# Side-chain swaps in a minibinder against a site-specific integrase

The target is a site-specific integrase from Pseudomonadota, possibly a single domain of it. The site is largely helical, with a hydrophobic surface bordered by charged residues and loops. The binder has 63 residues, forming an N-terminal loop and two linked helices.

Target sequence: MWSTRETAFNRETLASIDLIIFLMLTGARLGEARSLTWDRVNLEEAWWHIPDPKNHNPVYLPLSIQAIDLLKARPRTDDSPFVFASWSKSGHIIDPRDSLKRMSEVAGTPITAHDLRRTFTTIGVAHCGIDLNKVELLTNHVPKGVTAIHYLETTHLQYLRPEVQQVADWINKSKS

Starting binder: MRSRDVELTRAEVEEVFARLAERGRRRPEWRSGRAKGLAVLASEVLELSDALDAVVERARRRR

Predicted structure:
Amino acid sequence: MWSTRETAFNRETLASIDLIIFLMLTGARLGEARSLTWDRVNLEEAWWHIPDPKNHNPVYLPLSIQAIDLLKARPRTDDSPFVFASWSKSGHIIDPRDSLKRMSEVAGTPITAHDLRRTFTTIGVAHCGIDLNKVELLTNHVPKGVTAIHYLETTHLQYLRPEVQQVADWINKSKS
Amino acid sequence: MRSRDVELTRAEVEEVFARLAERGRRRPEWRSGRAKGLAVLASEVLELSDALDAVVERARRRR
């Protein structure tokens, strides 16, 4: 039996890899995705929910088939509500920096979580021909503007699932 | 699927990245530079996902 510390380290590495893949498939910000809990995911209806973004209204976002498969594959830990659970004080992955460093070494260039989100945007617009406004909605990109109405209205983007699916399909085809 | 409760050994976790590095040695375009290779980054993430799936499947079979 491996030590409890080594087992926890291996689980954290796997969670960080899955978080990286999730960021690429969704275009989400690291801070929005890392704290995702299972009660904010609906795998049957293919959405996930950000209830309290810092500068945004609550938002429901679509999930591609590939993102659903990723989430379905996540191991469930008995006492954690988090999709990307870890032994950190918060209970979830804070930053997949070690995994990103390993990827950066292979690629020969620094790779950040923000690069994953930018790649999602570029694929959507430049390669899939998706309207920039739709990609900006999917990436939770709210132009400035501060009104009380923004705090009272939930944004429902499940109707943009075909667009998220186009990006995921393109990524899958980039295998060569 | 990776949904089965399979504990990976440290060697199996390291194998995920070893597989990624081997694929990178066969893909010199991955080392062509920065963000100009955004298709390269998507390709690397996909290969990482495939490497993880392969290692998990092998680990599942040893149970």

All structures and binding effects here are computed estimates that await experimental confirmation. Each step applies swaps to the template, the best design up to that point. Swaps always refer to the binder, and target residues are identified as such.

## Step 1: R10K, V16G and R62Q

For the R10K/V16G/R62Q variant, the interface is predicted to bind far worse. In the template, Arg10 rests on target Phe9, Val16 grazes target Ile17, and Arg62 has no stable partner. The variant cannot be placed reliably. Glycine may destabilize the first helix, though no swap is isolated. The template stays.

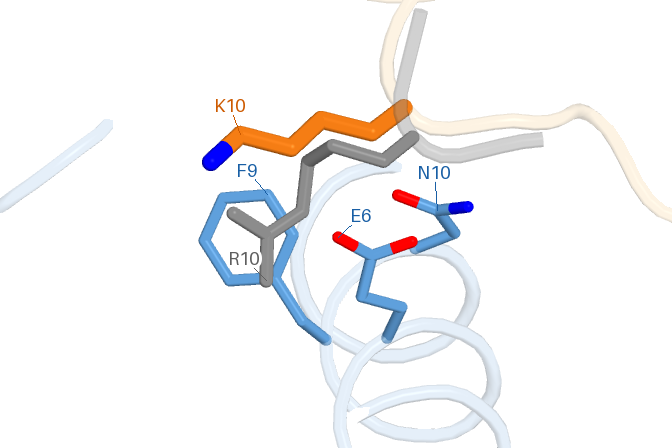
R10K near target Glu6, Phe9 and Asn10, with the old side chain gray, the new one orange and target residues blue. Throughout, dashed lines are the polar contacts of just the one model drawn; only those that persist from model to model count as bonds in the text.

## Step 2: A42G and L52V

The A42G/L52V variant shows poorer predicted binding and is set aside. Ala42 sits against target Met24 and Ile171, which glycine only brushes. Leu52 spans target Leu14 and Ile17, whereas valine keeps just Ile17. Both swaps trim nonpolar surface from the second helix, plausibly loosening its fit.

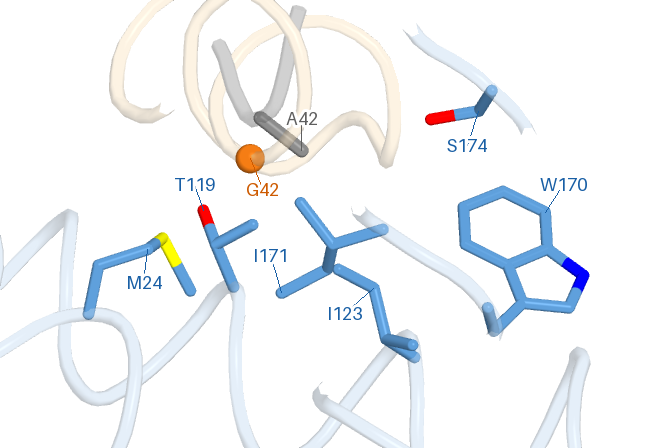
A42G among target Met24, Ile123, Trp170 and Ile171.

## Step 3: L38P and S43E

The L38P/S43E variant is a keeper, predicted to bind better, and becomes the template. Leu38 lies on target Thr119 and Thr122, while proline meets Thr122, Ile123 and His127. Position 43 stays peripheral, near target Ser174. Binder Lys36 gains a salt bridge to target Asp115 and a hydrogen bond to the Pro110 backbone. Proline often suits the start of a helix and may help seat this region.

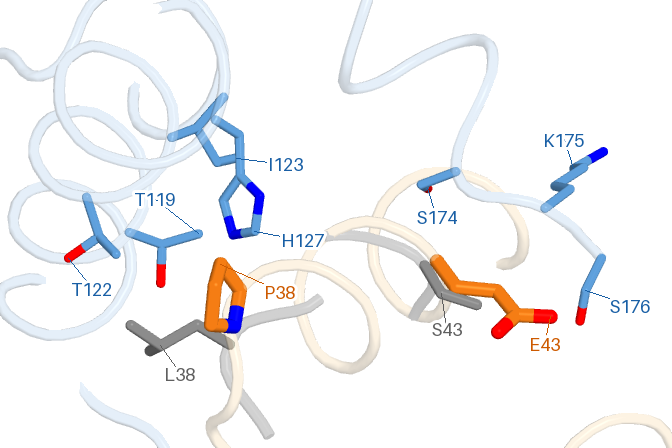
L38P and S43E with target Thr122, Ile123, His127 and Ser174.

## Step 4: W30A and A42E

Computationally, the binder carrying W30A and A42E compares very unfavorably with the template, which is retained. Trp30 covers target Val106 and Ala42 abuts target Ile171, but the variant has no dependable bound arrangement. Losing a large ring or pushing a charge against a hydrophobic surface could each be responsible.

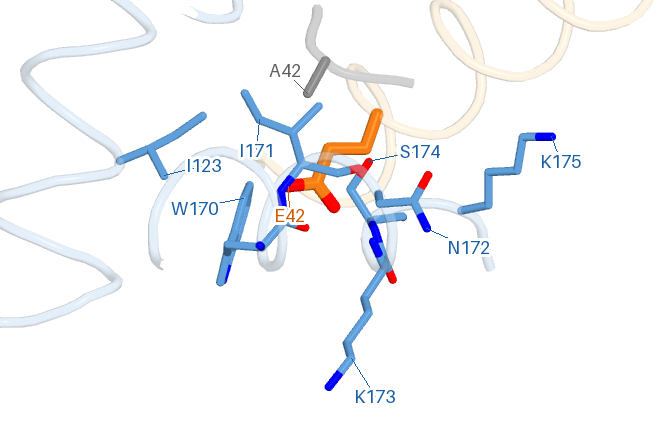
A42E near target Trp170, Ile171 and Ser174, with the variant laid onto the earlier design's pose.

## Step 5: F17W and S49E

F17W and S49E leave the predicted hold on the target tighter, and both enter the template. Tryptophan keeps phenylalanine's contacts with target Ile17, Ser99 and Arg102 but gives up Thr13. Glutamate, like serine, lies against target Ile21. The broader ring may fill its space better, although the contacts do not explain the gain.

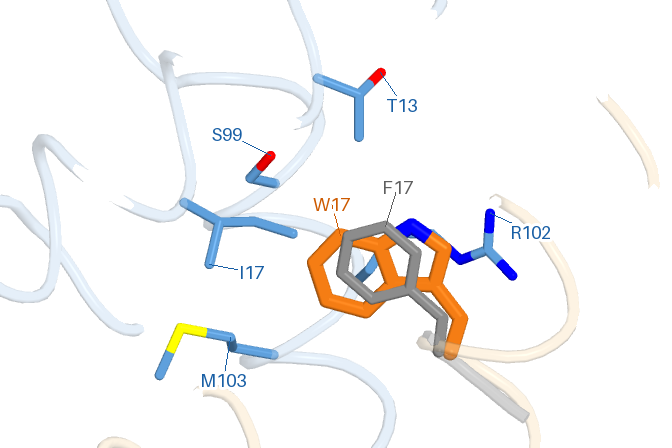
F17W beside target Thr13, Ile17, Ser99 and Arg102.

## Step 6: D5L and L46F

D5L and L46F, when placed in the template, shift predicted binding unfavorably and are discarded. Leu5 retains target Pro75 and adds Leu14, while Phe46 meets target Ile171, Asn172 and Lys175 as leucine does. However, binder Arg4 loses its packing against target Ala73, and Pro38 leaves target Ile123. The added bulk may disturb neighboring contacts.

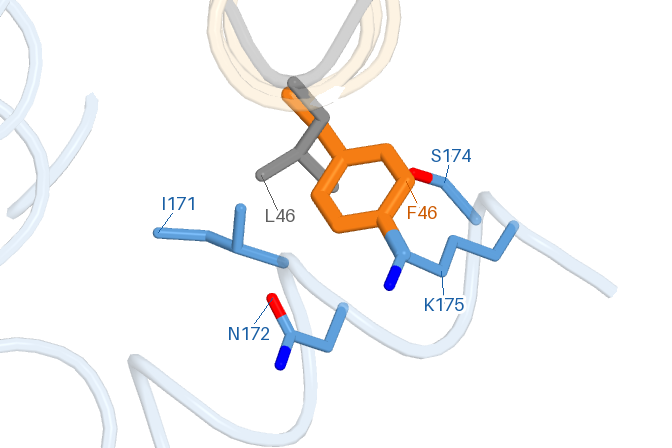
L46F against target Ile171, Asn172 and Lys175.

## Step 7: E7S and L8W

For the E7S/L8W variant, the modelled interface binds far worse, so the template stands. Glu7 forms a salt bridge with target Arg11, and Leu8 touches target Leu14 while its backbone hydrogen-bonds to Asn10. No trustworthy placement emerges after the swaps. Serine cannot form that salt bridge, and tryptophan may be too large here.

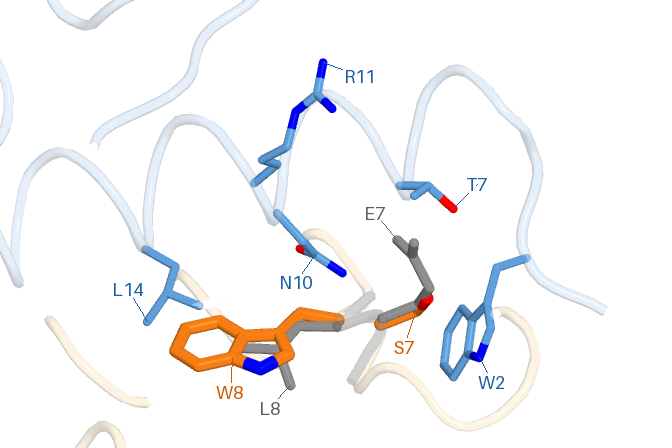
L8W and E7S near target Thr7, Asn10, Arg11 and Leu14.

## Step 8: R4P and L20Y

The R4P/L20Y variant shows much poorer computed binding and is rejected. Arg4 makes a salt bridge with target Asp18 and a backbone hydrogen bond with Ala73. Proline, lacking both charge and an amide hydrogen, only skims the Ala73 region. Tyr20 keeps leucine's partners, target Met103 and Val106, so the lost loop anchor is the more visible explanation.

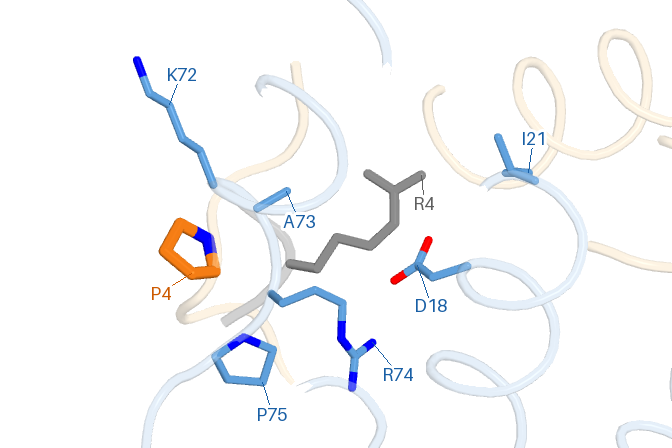
R4P near target Asp18, Ala73, Arg74 and Pro75.

## Step 9: V13F and E49D

The V13F/E49D variant brings no predicted gain or loss, and the template stays. Phe13 adds target Phe9 and Leu14 to valine's Asn10 and Thr13, and Asp49 stays on target Ile21. Meanwhile, binder Glu7 loses its salt bridge to target Arg11 and Leu8 leaves target Leu14, perhaps offsetting the new packing.

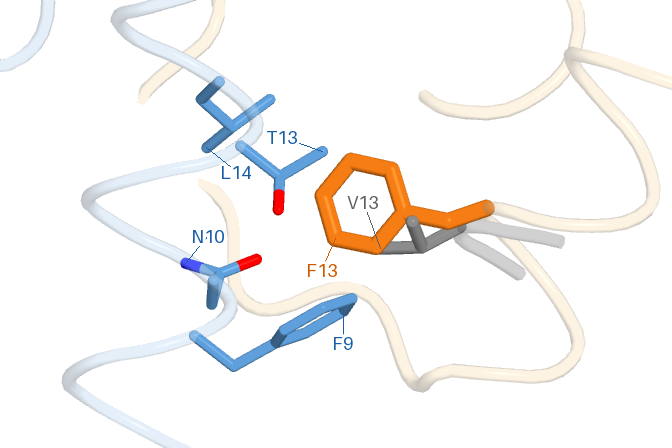
V13F with target Phe9, Asn10, Thr13 and Leu14.

## Step 10: D5E and L20F

Computationally, the binder carrying D5E and L20F compares unfavorably with the template and is dropped. Glu5 still meets target Pro75, and Phe20 still meets target Met103 and Val106, but binder Glu44 loses Met103. As with tyrosine earlier, a ring at position 20 may crowd this patch, though neither is tested alone.

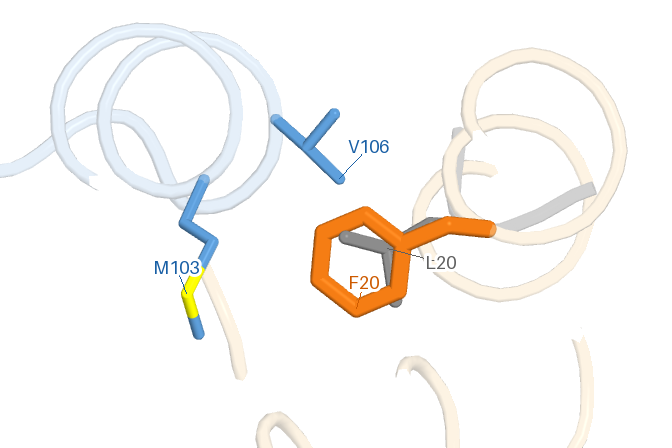
L20F against target Met103 and Val106.

## Step 11: R4Q and A21L

R4Q and A21L leave the predicted hold much looser, and neither is kept. Gln4 touches target Pro75 but forfeits arginine's bonds to Asp18 and Ala73. Leu21 reaches target Val106 more fully than alanine. As in the R4P variant, binder Arg2 takes up target Asp18 without rescuing the design, suggesting that Arg4 itself matters.

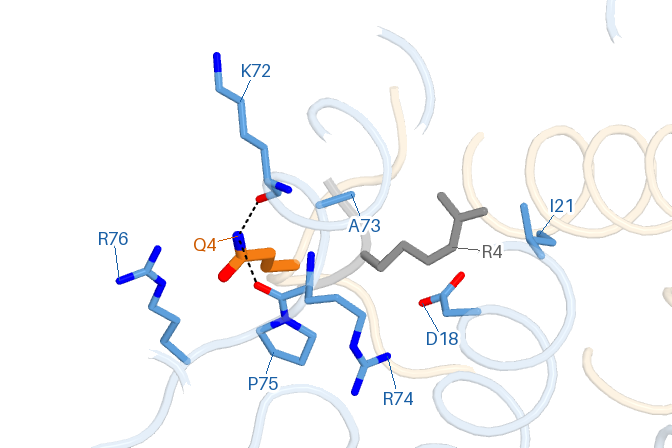
R4Q near target Asp18, Ala73 and Pro75.

## Step 12: L41I and E43D

L41I and E43D leave predicted binding about where it was, and the template is unchanged. Leu41 contacts target Met24, Ile111, Asp115 and Leu116, of which isoleucine keeps only Asp115. Position 43 remains marginal, moving from target Ser174 to Lys175. Binder Val45 gains target Ile20, which may partly compensate for the lost packing.

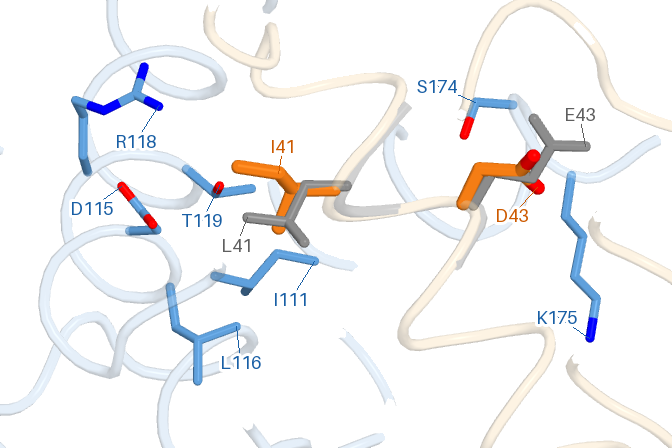
L41I and E43D with target Ile111, Asp115, Leu116, Ser174 and Lys175.

## Step 13: T9S and E49D

For the T9S/E49D variant, the interface is predicted to bind no differently, and neither swap is adopted. Ser9, like threonine, makes only glancing contact with target Asn10. Asp49 preserves glutamate's charge and its contact with target Ile21. Both positions appear to tolerate conservative shortening.

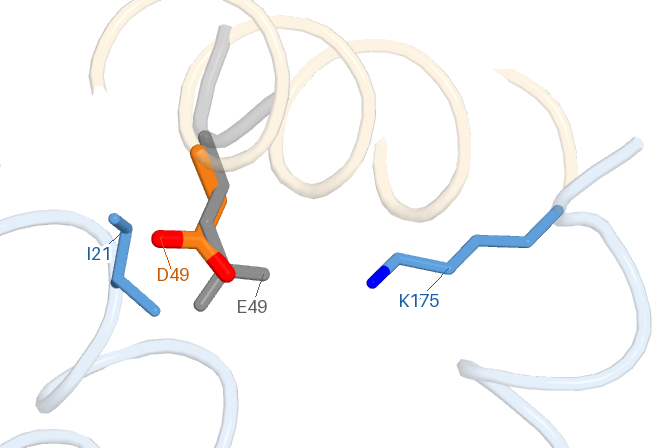
E49D beside target Ile21 and Lys175.

## Step 14: R10E, W17F and E49S

The R10E/W17F/E49S variant shows poorer predicted binding and is not retained. Position 10 trades target Glu6 for hydrogen bonds to Asn10 and the Ala8 backbone, while binder Leu8 loses its own bond to target Asn10. Phe17 and Ser49 keep the template's partners. Undoing F17W and S49E may account for the decline, but the accompanying charge reversal prevents a firm assignment.

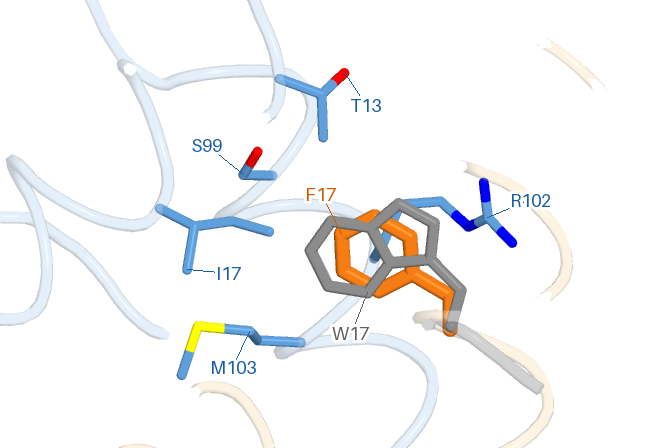
W17F beside target Ile17, Ser99 and Arg102.

## Step 15: V13M, E44L and L46M

The V13M/E44L/L46M variant is predicted to bind better and is kept as the template. Met13 adds target Leu14 to valine's contacts. Leu44 replaces a charge beside target Met103, plausibly a better chemical match. Met46 retains target Ile171 and Lys175 but releases Asn172. Binder Arg31 and Glu43 gain hydrogen bonds to target Val106 and Ser174, respectively. No single swap can be credited.

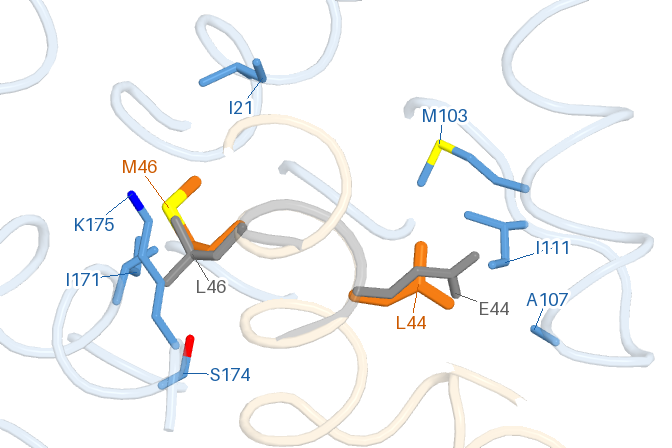
L46M and E44L with target Met103, Ile171 and Lys175.

## Step 16: E7R, A21R and P38N

Computationally, the binder carrying E7R, A21R and P38N binds comparably to the template, which remains. Arg7 touches target Trp2 instead of Thr7 and Arg11, and Arg21 approaches the like-charged target Arg102. Asn38 exchanges proline's packing against target Thr122 and Ile123 for a backbone hydrogen bond to Thr119. New contacts, from binder Trp17 to target Met103 and Ala42 to target Met24, may offset the costs.

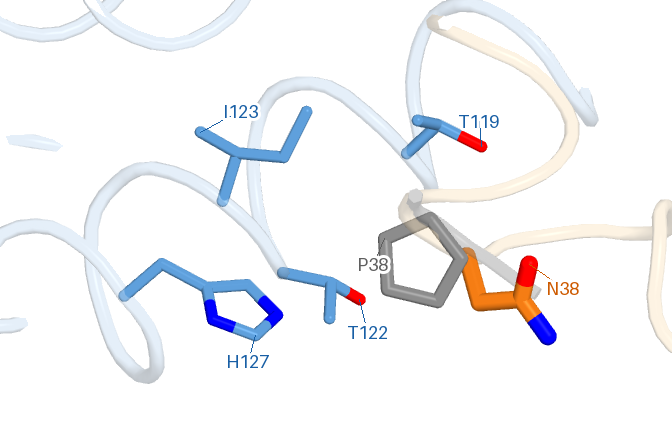
P38N near target Thr119, Thr122 and Ile123.

## Step 17: E7T and K36T

E7T and K36T leave the predicted hold as it was and are not carried forward. Thr7 keeps target Thr7 but loses the Arg11 salt bridge. Thr36 gives up lysine's bonds to target Asp115 and Pro110, only grazing the nearby surface. Binder Leu8, Trp17 and Arg31 gain contacts, and neither salt bridge appears essential in this template.

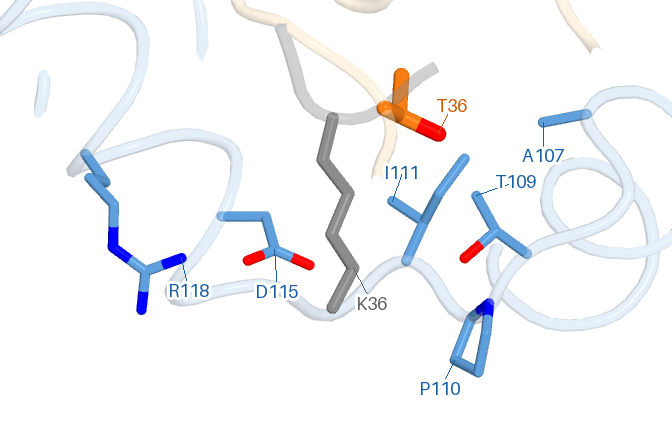
K36T near target Thr109, Pro110, Ile111 and Asp115.

## Step 18: D5N, K36R and E49D

D5N, K36R and E49D, when placed in the template, leave predicted binding essentially unmoved and are not adopted. Asn5 stays on target Pro75. Arg36 keeps the salt bridge to target Asp115, but loses the Pro110 hydrogen bond and nears the positive Arg118. Asp49 retains target Ile21 while losing the salt bridge that Glu49 now makes with target Lys175. These peripheral changes seem to be tolerated.

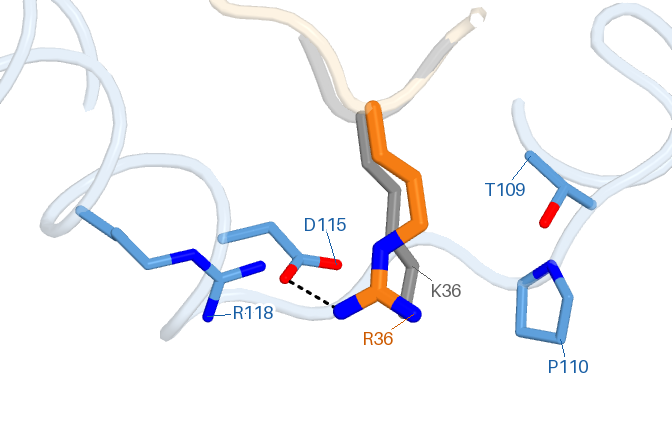
K36R with target Thr109, Pro110, Asp115 and Arg118.

## The final design and what the target favors

The best design is the template from step 15, carrying V13M, F17W, L38P, S43E, E44L, L46M and S49E. It is predicted to bind far better than the starting binder, with a confidently modelled interface.

Final binder: MRSRDVELTRAEMEEVWARLAERGRRRPEWRSGRAKGPAVLAELVMELEDALDAVVERARRRR

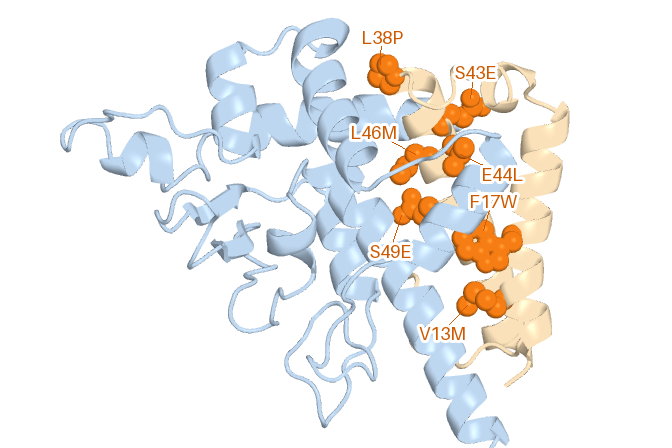
The final complex, with the target pale blue, the binder pale orange and side chains that differ from the start shown as orange spheres.

The predictions favor a broad nonpolar face on both binder helices, though the paired and grouped swaps leave each position's share uncertain. On the first helix, Met13 covers target Thr13 and Leu14, Trp17 lies between target Ile17 and Arg102, and Leu20 joins the loop's Trp30 on target Val106. On the second, a small Ala42 fits against target Ile171, with aliphatic or methionine side chains at 41, 44, 45, 46, 48 and 52 covering the surface around target Ile17, Ile21, Met24, Met103 and Ile171.

Among polar contacts, the predictions most clearly favor Arg4, paired with target Asp18 and the Ala73 backbone. The salt bridges from binder positions 7, 36 and 49 appear more negotiable, as does Pro38. They argue against replacing Arg4, placing glycine or glutamate at 42, or trimming Trp30 or Leu52. Glycine at 16 and aromatic rings at 8, 20 or 46 likewise appear only in variants predicted to bind worse.